Side-chain edits in a nanobody against a transposase zinc-ribbon protein

The target is a transposase zinc-ribbon domain-containing protein from the Bacteroidota/Chlorobiota group.

Target sequence: MADIKVDYEDLVLNLRKRFKDEETCLKFLADLKWKDGFVCKKCGHTNYCKGKTPYSRRCTRCKKEESATANTAFHRCKIPMIQAFEMALLVCKLPGYSSYQISKKMNIRQMTCYNFQKKVQLCMTDPEKEPVLAALSQI

Starting nanobody (VHH), numbered sequentially along the chain: QLQLVESGGGLVQAGGSMRLSCAASGFTNINNMGWHRQAPGKQRELVAKIVGGMAIYDDSVKGRFTISRDNTKNTVYLQMNSLKVEDTAVYYCAAIGLVDDEHYIYWGQGTQVTVSS

Folding the sequences together gives this model.
Amino acid sequence: MADIKVDYEDLVLNLRKRFKDEETCLKFLADLKWKDGFVCKKCGHTNYCKGKTPYSRRCTRCKKEESATANTAFHRCKIPMIQAFEMALLVCKLPGYSSYQISKKMNIRQMTCYNFQKKVQLCMTDPEKEPVLAALSQI
Amino acid sequence: QLQLVESGGGLVQAGGSMRLSCAASGFTNINNMGWHRQAPGKQRELVAKIVGGMAIYDDSVKGRFTISRDNTKNTVYLQMNSLKVEDTAVYYCAAIGLVDDEHYIYWGQGTQVTVSS
């Protein structure tokens, strides 16, 4: 019962099957963010048009645009989206790794891993931001 | 060294409540820990888990079951309310632990929950 090793490579393989490029990552975030319909964060209006960037939405009343990554751990992320998804999965599902261990696992600079790990951990406790991480952790 | 011990199972009438406990010994943290269940003839399925402070529930138990933890005791609890006959199963505690730079899934031995009509 105890001692079944978690296969990190299988986790990454499954993630990569689901998320092949940045577009699939953005689609996942957008579909989740607006699964119950669009509500403008500024004015509450529910009608939108396509924003200027992929999978963004612009309120037709107040013209505020919201990206798929806004108000998530992935907002203004400095690493490629697929790597950010992988690191977020690692932080959520595989407890106890230091930023050094993540850096060695993913071949990403330690400071980058430290900063993103910290961001993910803060988002895990934020009611607005944690649902995305919870959904990602179920893949 | 690493060990999970469930307690709190038993017989309860439909509509009743029951609280399960799982004590984790030897773990340095319990950031991925929760409950699965296995009914006779069925596959083991997730019930609820805590991942980094986030509670995740199977749809069949949302609103009826609550998972919580006490980090000072390395213990996870499953409060089960409004129990149904369909909740009858062996309930297993599971946790992911880090040993020698590798992660492992640890399982308890299980505790029977029987809901009678």

All structures and binding effects described here are predicted by computer, not measured in a lab.

Step 1. Editing the nanobody from N to H at position 32 and from G to D at position 52 leaves predicted binding about the same. In CDR1, H32 does what the asparagine does, hydrogen bonding to the backbone of target K93 and resting against target P95. In CDR2, both glycine and aspartate only graze the target near M124, which may be why the new charge is tolerated. The starting design remains the current lead.

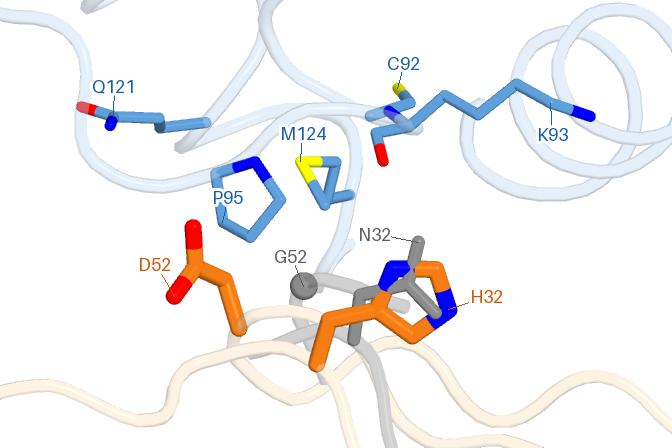
N to H at position 32 and G to D at position 52, with old side chains gray, new ones orange and target residues, including K93, P95 and M124, blue. Dashes in these pictures mark polar contacts in a single prediction; the text counts only contacts that most of the models share.

Step 2. With I to N at position 96, the nanobody is predicted to bind far worse. I96, in CDR3, sits against target V6 and P95, both nonpolar. The variant cannot be placed reliably on the target, so there are no new contacts to read. A likely cause is that the amide gives up water without finding hydrogen-bond partners on this greasy patch. The edit is dropped.

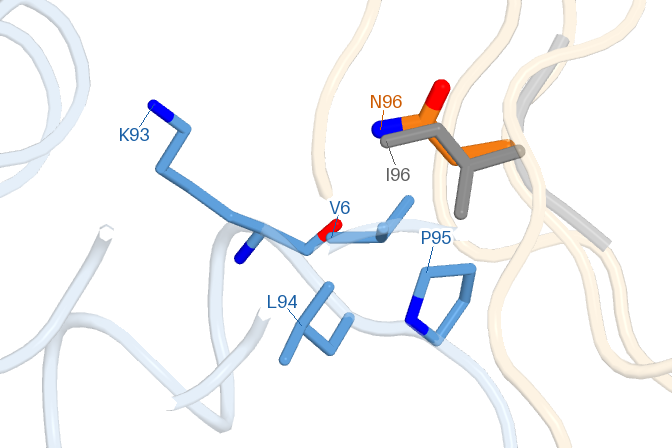
I to N at position 96, overlaid on the current lead's pose beside target V6, L94 and P95.

Step 3. I to L at position 96, together with Y to W at position 106, is predicted to bind far better. L96 lies against target L94, where the isoleucine meets V6 and P95. Further along CDR3, Y106 only brushes the target's first three residues, while the larger tryptophan settles against target M1. Binder V51 also picks up target P95 and M124. Closer nonpolar packing is a plausible explanation, though neither edit can be credited alone. Both go into the current lead.

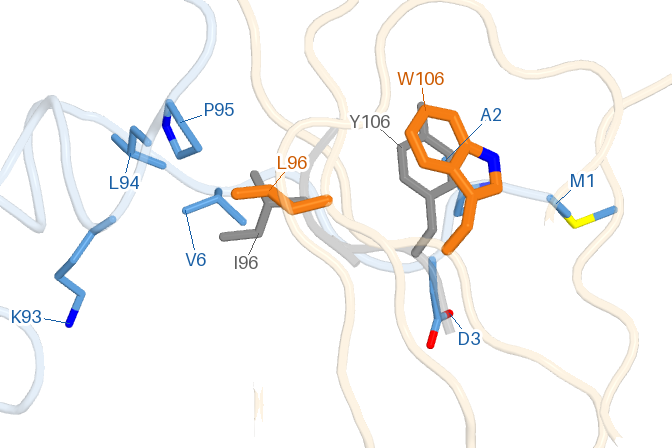
I to L at position 96 and Y to W at position 106, with target M1, D3, V6, L94 and P95.

Step 4. The edit is I to V at position 56, and the variant is predicted to bind better. At this CDR2 site, isoleucine contacts target Q138, whereas valine reaches both A134 and Q138 despite being one carbon smaller. Binder K49 also gains a hydrogen bond to the backbone of target S137. The shorter side chain may let CDR2 sit closer to the target's C-terminal helix. V56 is carried forward.

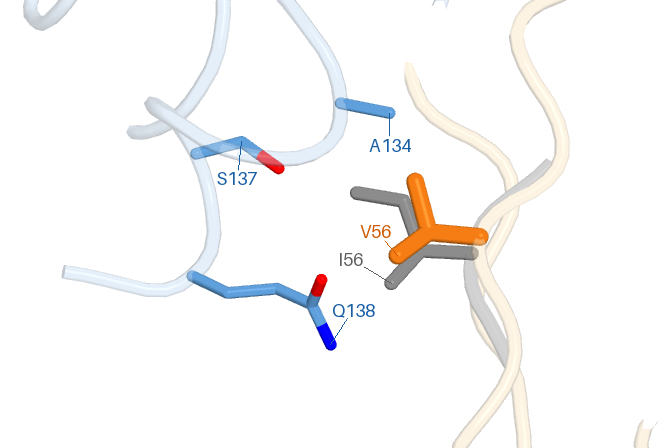
I to V at position 56, next to target A134, S137 and Q138.

Step 5. Combining Y to L at position 104 with W to N at position 106 makes predicted binding much worse. In the current lead, these CDR3 rings cover the target's N-terminal segment, with Y104 on target I4 and K5 and W106 on target D3. No dependable complex emerges for the variant. Losing two broad, flat surfaces probably leaves that segment poorly supported, but their separate shares are unknown. Neither edit is kept.

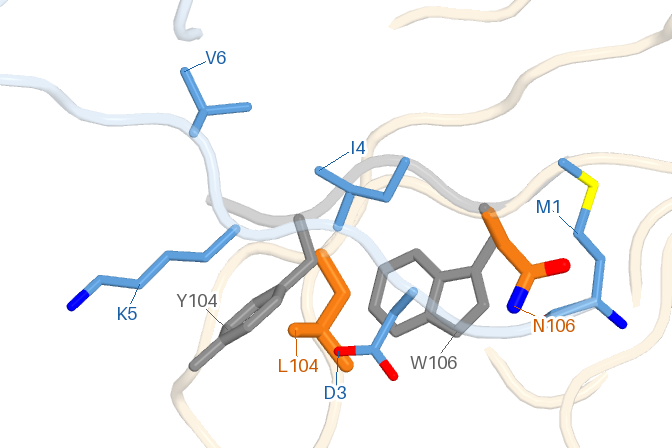
Y to L at position 104 and W to N at position 106, superimposed on the current lead's pose near target D3, I4 and K5.

Step 6. A variant with H to Y at position 103 and I to T at position 105 is predicted to bind far worse. H103 and I105 pair their backbones with target V6 and I4, respectively, much like neighboring beta strands. H103 also hydrogen bonds to target Y97 and to the backbone of L94 and P95, while I105 leans on target V6. The variant's binding mode is uncertain. Tyrosine may be too long to reproduce the histidine's bonds, and threonine offers less nonpolar surface than isoleucine. The current lead stands.

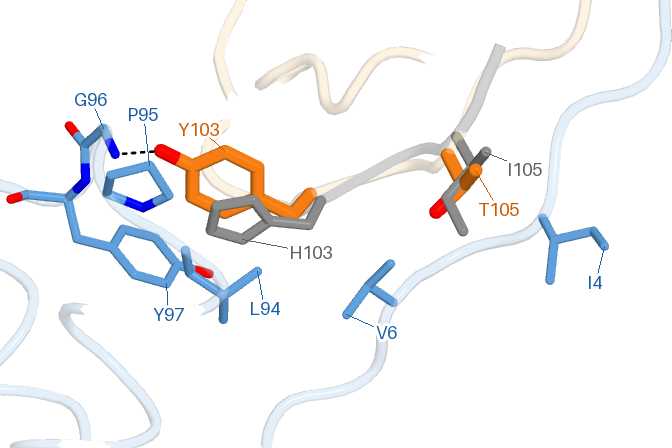
H to Y at position 103 and I to T at position 105, among target I4, V6, L94, P95 and Y97.

Step 7. V to W at position 51 comes with V to H at position 56, and predicted binding is much worse. V51 nestles against target C92, P95 and M124, and V56 against target A134 and Q138. With rings replacing both valines, the model finds no convincing placement. Crowding between CDR2 and the target's helices is a reasonable guess, consistent with step 4, though either edit could be responsible. Both valines stay.

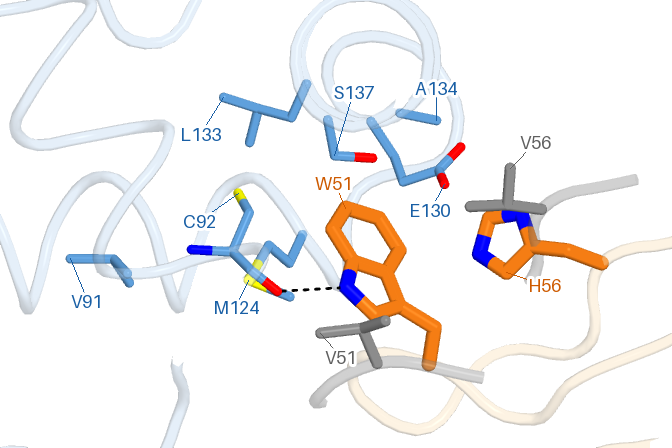
V to W at position 51 and V to H at position 56, facing target C92, M124, L133 and A134.

Step 8. With L to W at position 96 and Y to D at position 104, the design is predicted to bind far worse. In the current lead, L96 touches target L94, and Y104 lies along target I4 and K5. The variant has no trustworthy bound structure. Tryptophan could overfill the first site and aspartate could leave the second uncovered, but this pair cannot separate the two effects. Both edits are discarded.

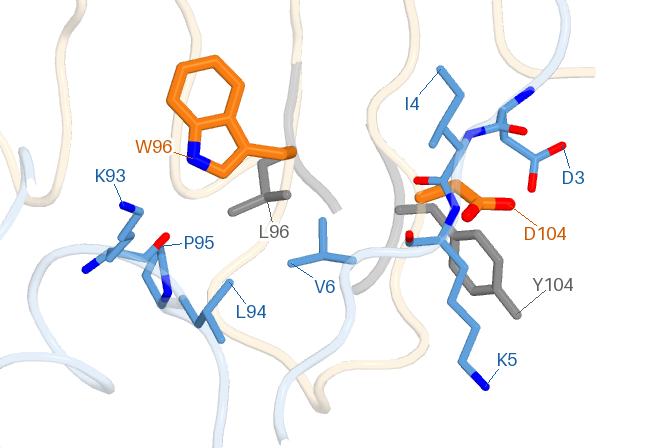
L to W at position 96 and Y to D at position 104, laid onto the current lead's pose with target I4, K5, L94 and P95.

Step 9. On its own, Y to D at position 104 is predicted to bind far worse. Again the nanobody has no well-defined position on the target. One might expect aspartate to suit the positive charge of target K5, but the tyrosine ring's packing over target I4 and K5 appears to matter more. Since this edit is enough to cause a large loss, step 8 says little about tryptophan at position 96. Y104 is retained.

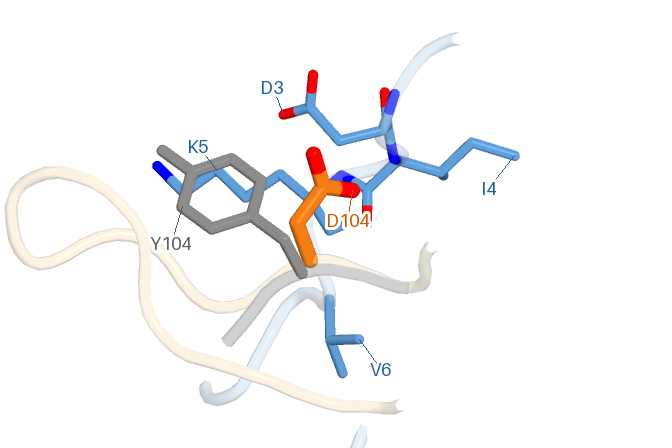
Y to D at position 104, overlaid on the current lead's pose alongside target D3, I4, K5 and V6.

Step 10. Pairing M to K at position 54 with H to F at position 103 gives much worse predicted binding. M54, in CDR2, lies among target C92, M124, E130, L133 and A134. Lysine would bring a charge into this mostly nonpolar site, even with target E130 nearby. Phenylalanine keeps a ring at position 103 but cannot make side-chain hydrogen bonds. Either could explain the loss, and the modelled complex is too uncertain to decide. The current lead is unchanged.

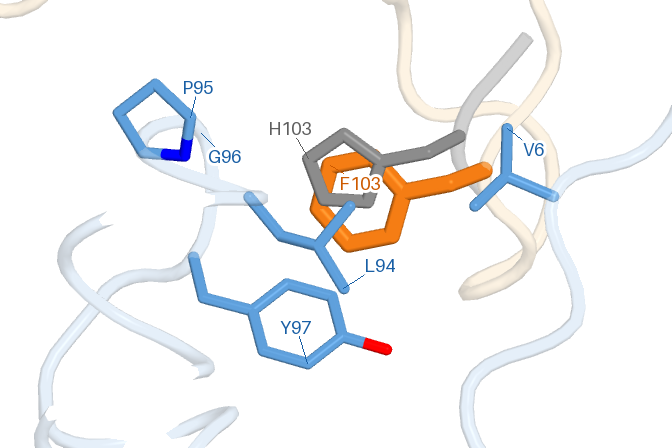
H to F at position 103, surrounded by target V6, L94, P95, G96 and Y97.

Step 11. The edits are L to H at position 98 and Y to N at position 104, and the result is predicted to bind far worse. L98, in CDR3, covers target G96 and Y97, while Y104 covers target I4 and K5. No reliable contacts can be assigned to their replacements. Every variant lacking Y104 has fared badly, so losing that ring may be enough here, which leaves the effect of H98 unknown. Neither edit goes forward.

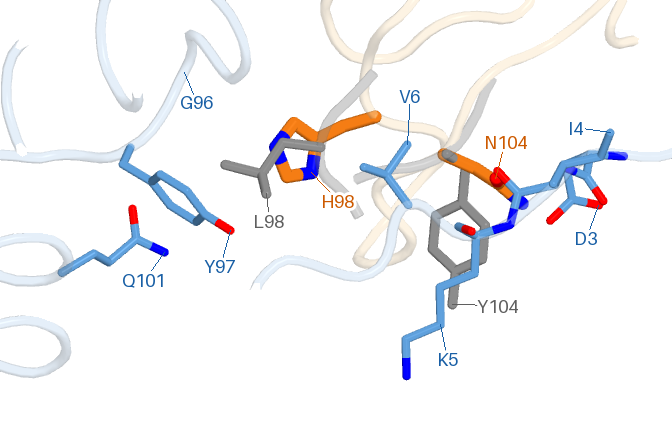
L to H at position 98 and Y to N at position 104, placed on the current lead's pose near target I4, K5, G96 and Y97.

Step 12. With N to A at position 32, the nanobody is predicted to bind better. Alanine gives up the hydrogen bond to the backbone of target K93 and only skims target P95. Binder L96 shifts from target L94 to P95, and H103 loses its packing against target V6. These contacts do not readily explain the gain. Possibly the asparagine's hydrogen bond does not repay the cost of stripping water from its amide. A32 joins the current lead.

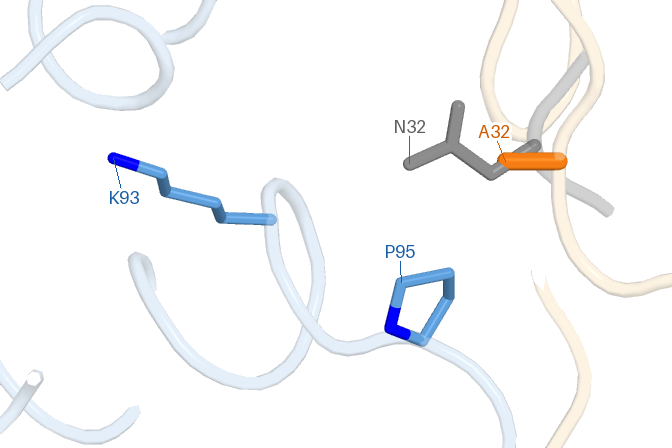
N to A at position 32, beside target K93 and P95.

Step 13. K to H at position 49 makes essentially no difference to predicted binding. The CDR2 lysine hydrogen bonds to the backbone of target S137, whereas histidine has no consistent contact with the target. A salt bridge between binder D101 and target K105 also disappears. Both interactions seem to contribute little, as is common for polar contacts that compete with water. The current lead keeps K49.

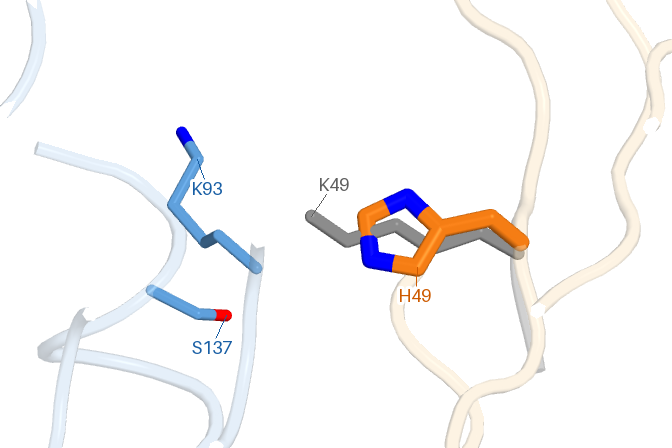
K to H at position 49, with target K93 and S137.

Step 14. M to T at position 54, along with H to F at position 103, is predicted to bind far worse. The variant settles into no clear binding mode. Threonine is probably too short to match methionine's reach toward target M124 and L133, and phenylalanine cannot supply histidine's hydrogen bonds to target L94, P95 and Y97. F103 is the common suspect here and in step 10, but both variants also lose M54, so the cause is not isolated. Both edits are set aside.

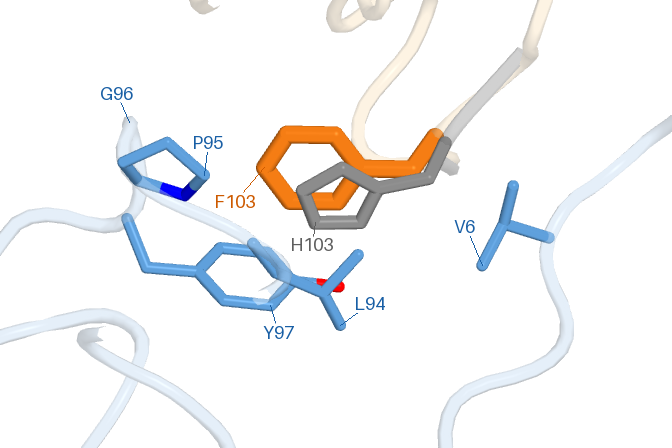
H to F at position 103, shown against target V6 and the loop from L94 to Y97.

Step 15. When A to V at position 32 is combined with K to V at position 49, predicted binding is much worse. A32 makes only light contact with target P95, and the bond from K49 to target S137 looks dispensable in step 13, yet this variant yields no credible complex. The old contacts do not account for so large a loss. Size alone is an unlikely cause, since histidine is tolerated at each site, but valine's branching next to the backbone might fit poorly at one of them. A32 and K49 remain.

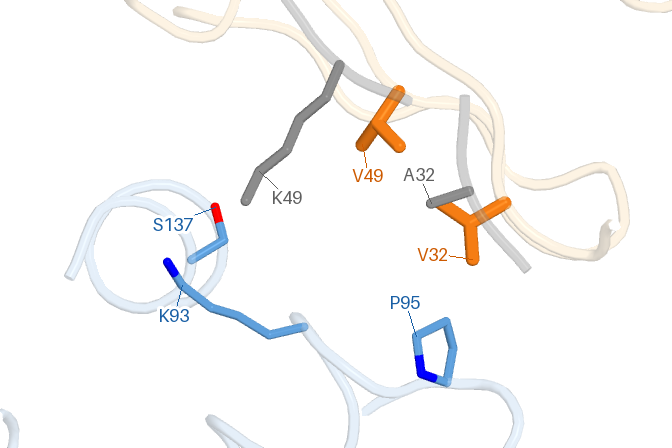
A to V at position 32 and K to V at position 49, near target K93, P95 and S137.

Step 16. A design with G to V at position 97 and D to S at position 101 is predicted to bind better. Binder D101 forms a salt bridge with target K105. Serine instead hydrogen bonds to target Q101 and, through its own backbone, to target Y97. Elsewhere, L96 regains target L94 and H103 regains target V6, although M54 loses target C92 and K49 comes near the similarly charged target K93. Binder position 97 has no lasting target contact before or after, so any effect of valine is probably indirect, perhaps a stiffening of CDR3. Both edits enter the current lead, with the credit unresolved.

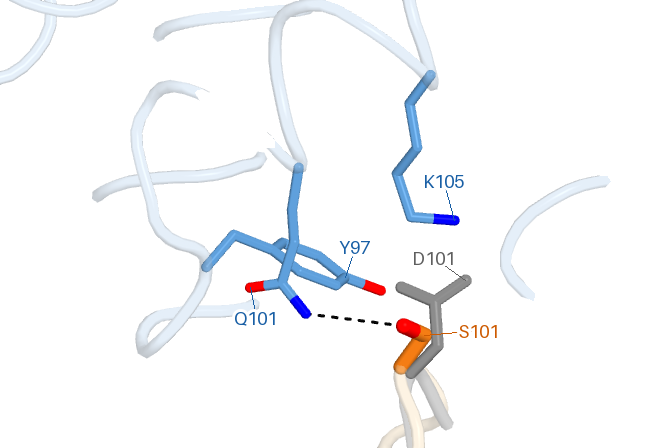
D to S at binder position 101, with target Y97, Q101 and K105.

Step 17. After S to R at position 101, the nanobody is predicted to bind about as well as the current lead. Arginine keeps the backbone hydrogen bond to target Y97 but loses the bond to target Q101, and framework residue W107 of the binder loses contact with target M1. Tolerance of such different side chains suggests that the bond to target Q101 is not essential. S101 stays.

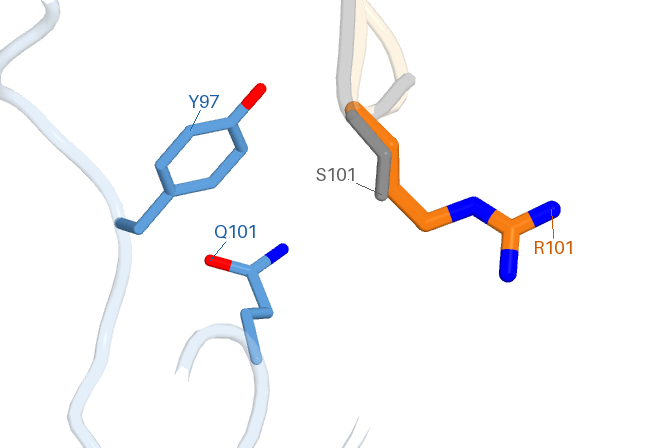
S to R at binder position 101, beside target Y97 and Q101.

Step 18. L to T at position 96 is predicted to bind worse. Leucine presses against target L94 and P95, while the shorter, more polar threonine holds no regular contact with the target. Binder M54 regains target C92 and K49 moves away from target K93, but W107 loses target M1. Together with step 2, this suggests that position 96 needs enough nonpolar bulk to reach the target. The edit is not kept.

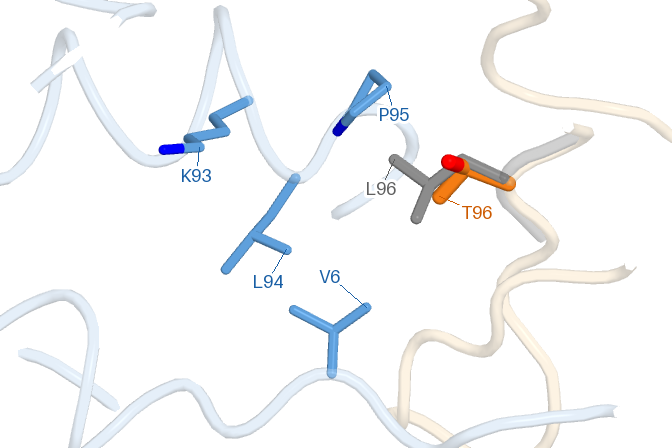
L to T at position 96, near target V6, K93, L94 and P95.

The best design overall is the one from step 16, which is predicted to bind far better than the start and has a confidently modelled interface. It carries N to A at position 32, I to V at position 56, I to L at position 96, G to V at position 97, D to S at position 101 and Y to W at position 106.

Final sequence: QLQLVESGGGLVQAGGSMRLSCAASGFTNINAMGWHRQAPGKQRELVAKIVGGMAVYDDSVKGRFTISRDNTKNTVYLQMNSLKVEDTAVYYCAALVLVDSEHYIWWGQGTQVTVSS

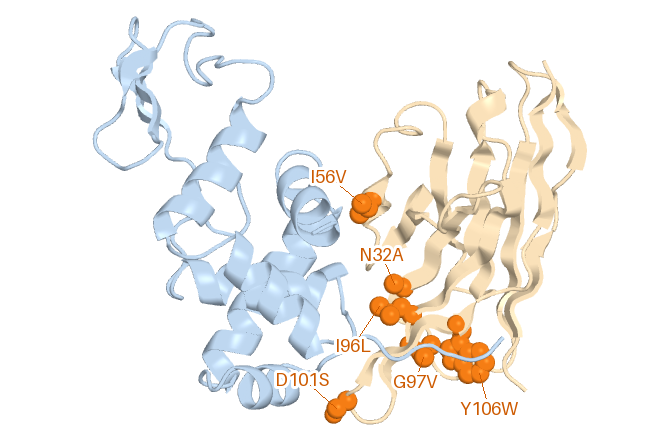
The whole final complex, with the target pale blue, the binder pale orange and side chains that differ from the start as orange spheres.

For this target, the predictions favor a CDR3 that runs along the N-terminal segment and covers the loop from L94 to Y97. Binder H103 and I105 provide the backbone pairing, with histidine adding hydrogen bonds to the loop. The clearest single-edit evidence supports tyrosine at position 104, over target I4 and K5, and an aliphatic residue such as leucine at position 96, against target L94 and P95. Binder L98 and W106 extend the packing and E102 pairs with target K5, though none of these is tested alone.

Against the target's helices, the predictions favor nonpolar CDR2 side chains: compact valines at positions 51 and 56 and a flexible methionine at 54. Alanine is the preferred residue among those tried at position 32. Valine at 97 and serine at 101 are favored as a pair, with room for arginine at 101, and position 49 accepts histidine as well as lysine.

The edits to avoid on these predictions are small polar residues at position 96 and loss of the ring at 104. Paired edits also argue, less directly, against replacing H103 with phenylalanine or tyrosine, making position 54 polar or charged, enlarging positions 51 and 56 together, or placing valine at both 32 and 49.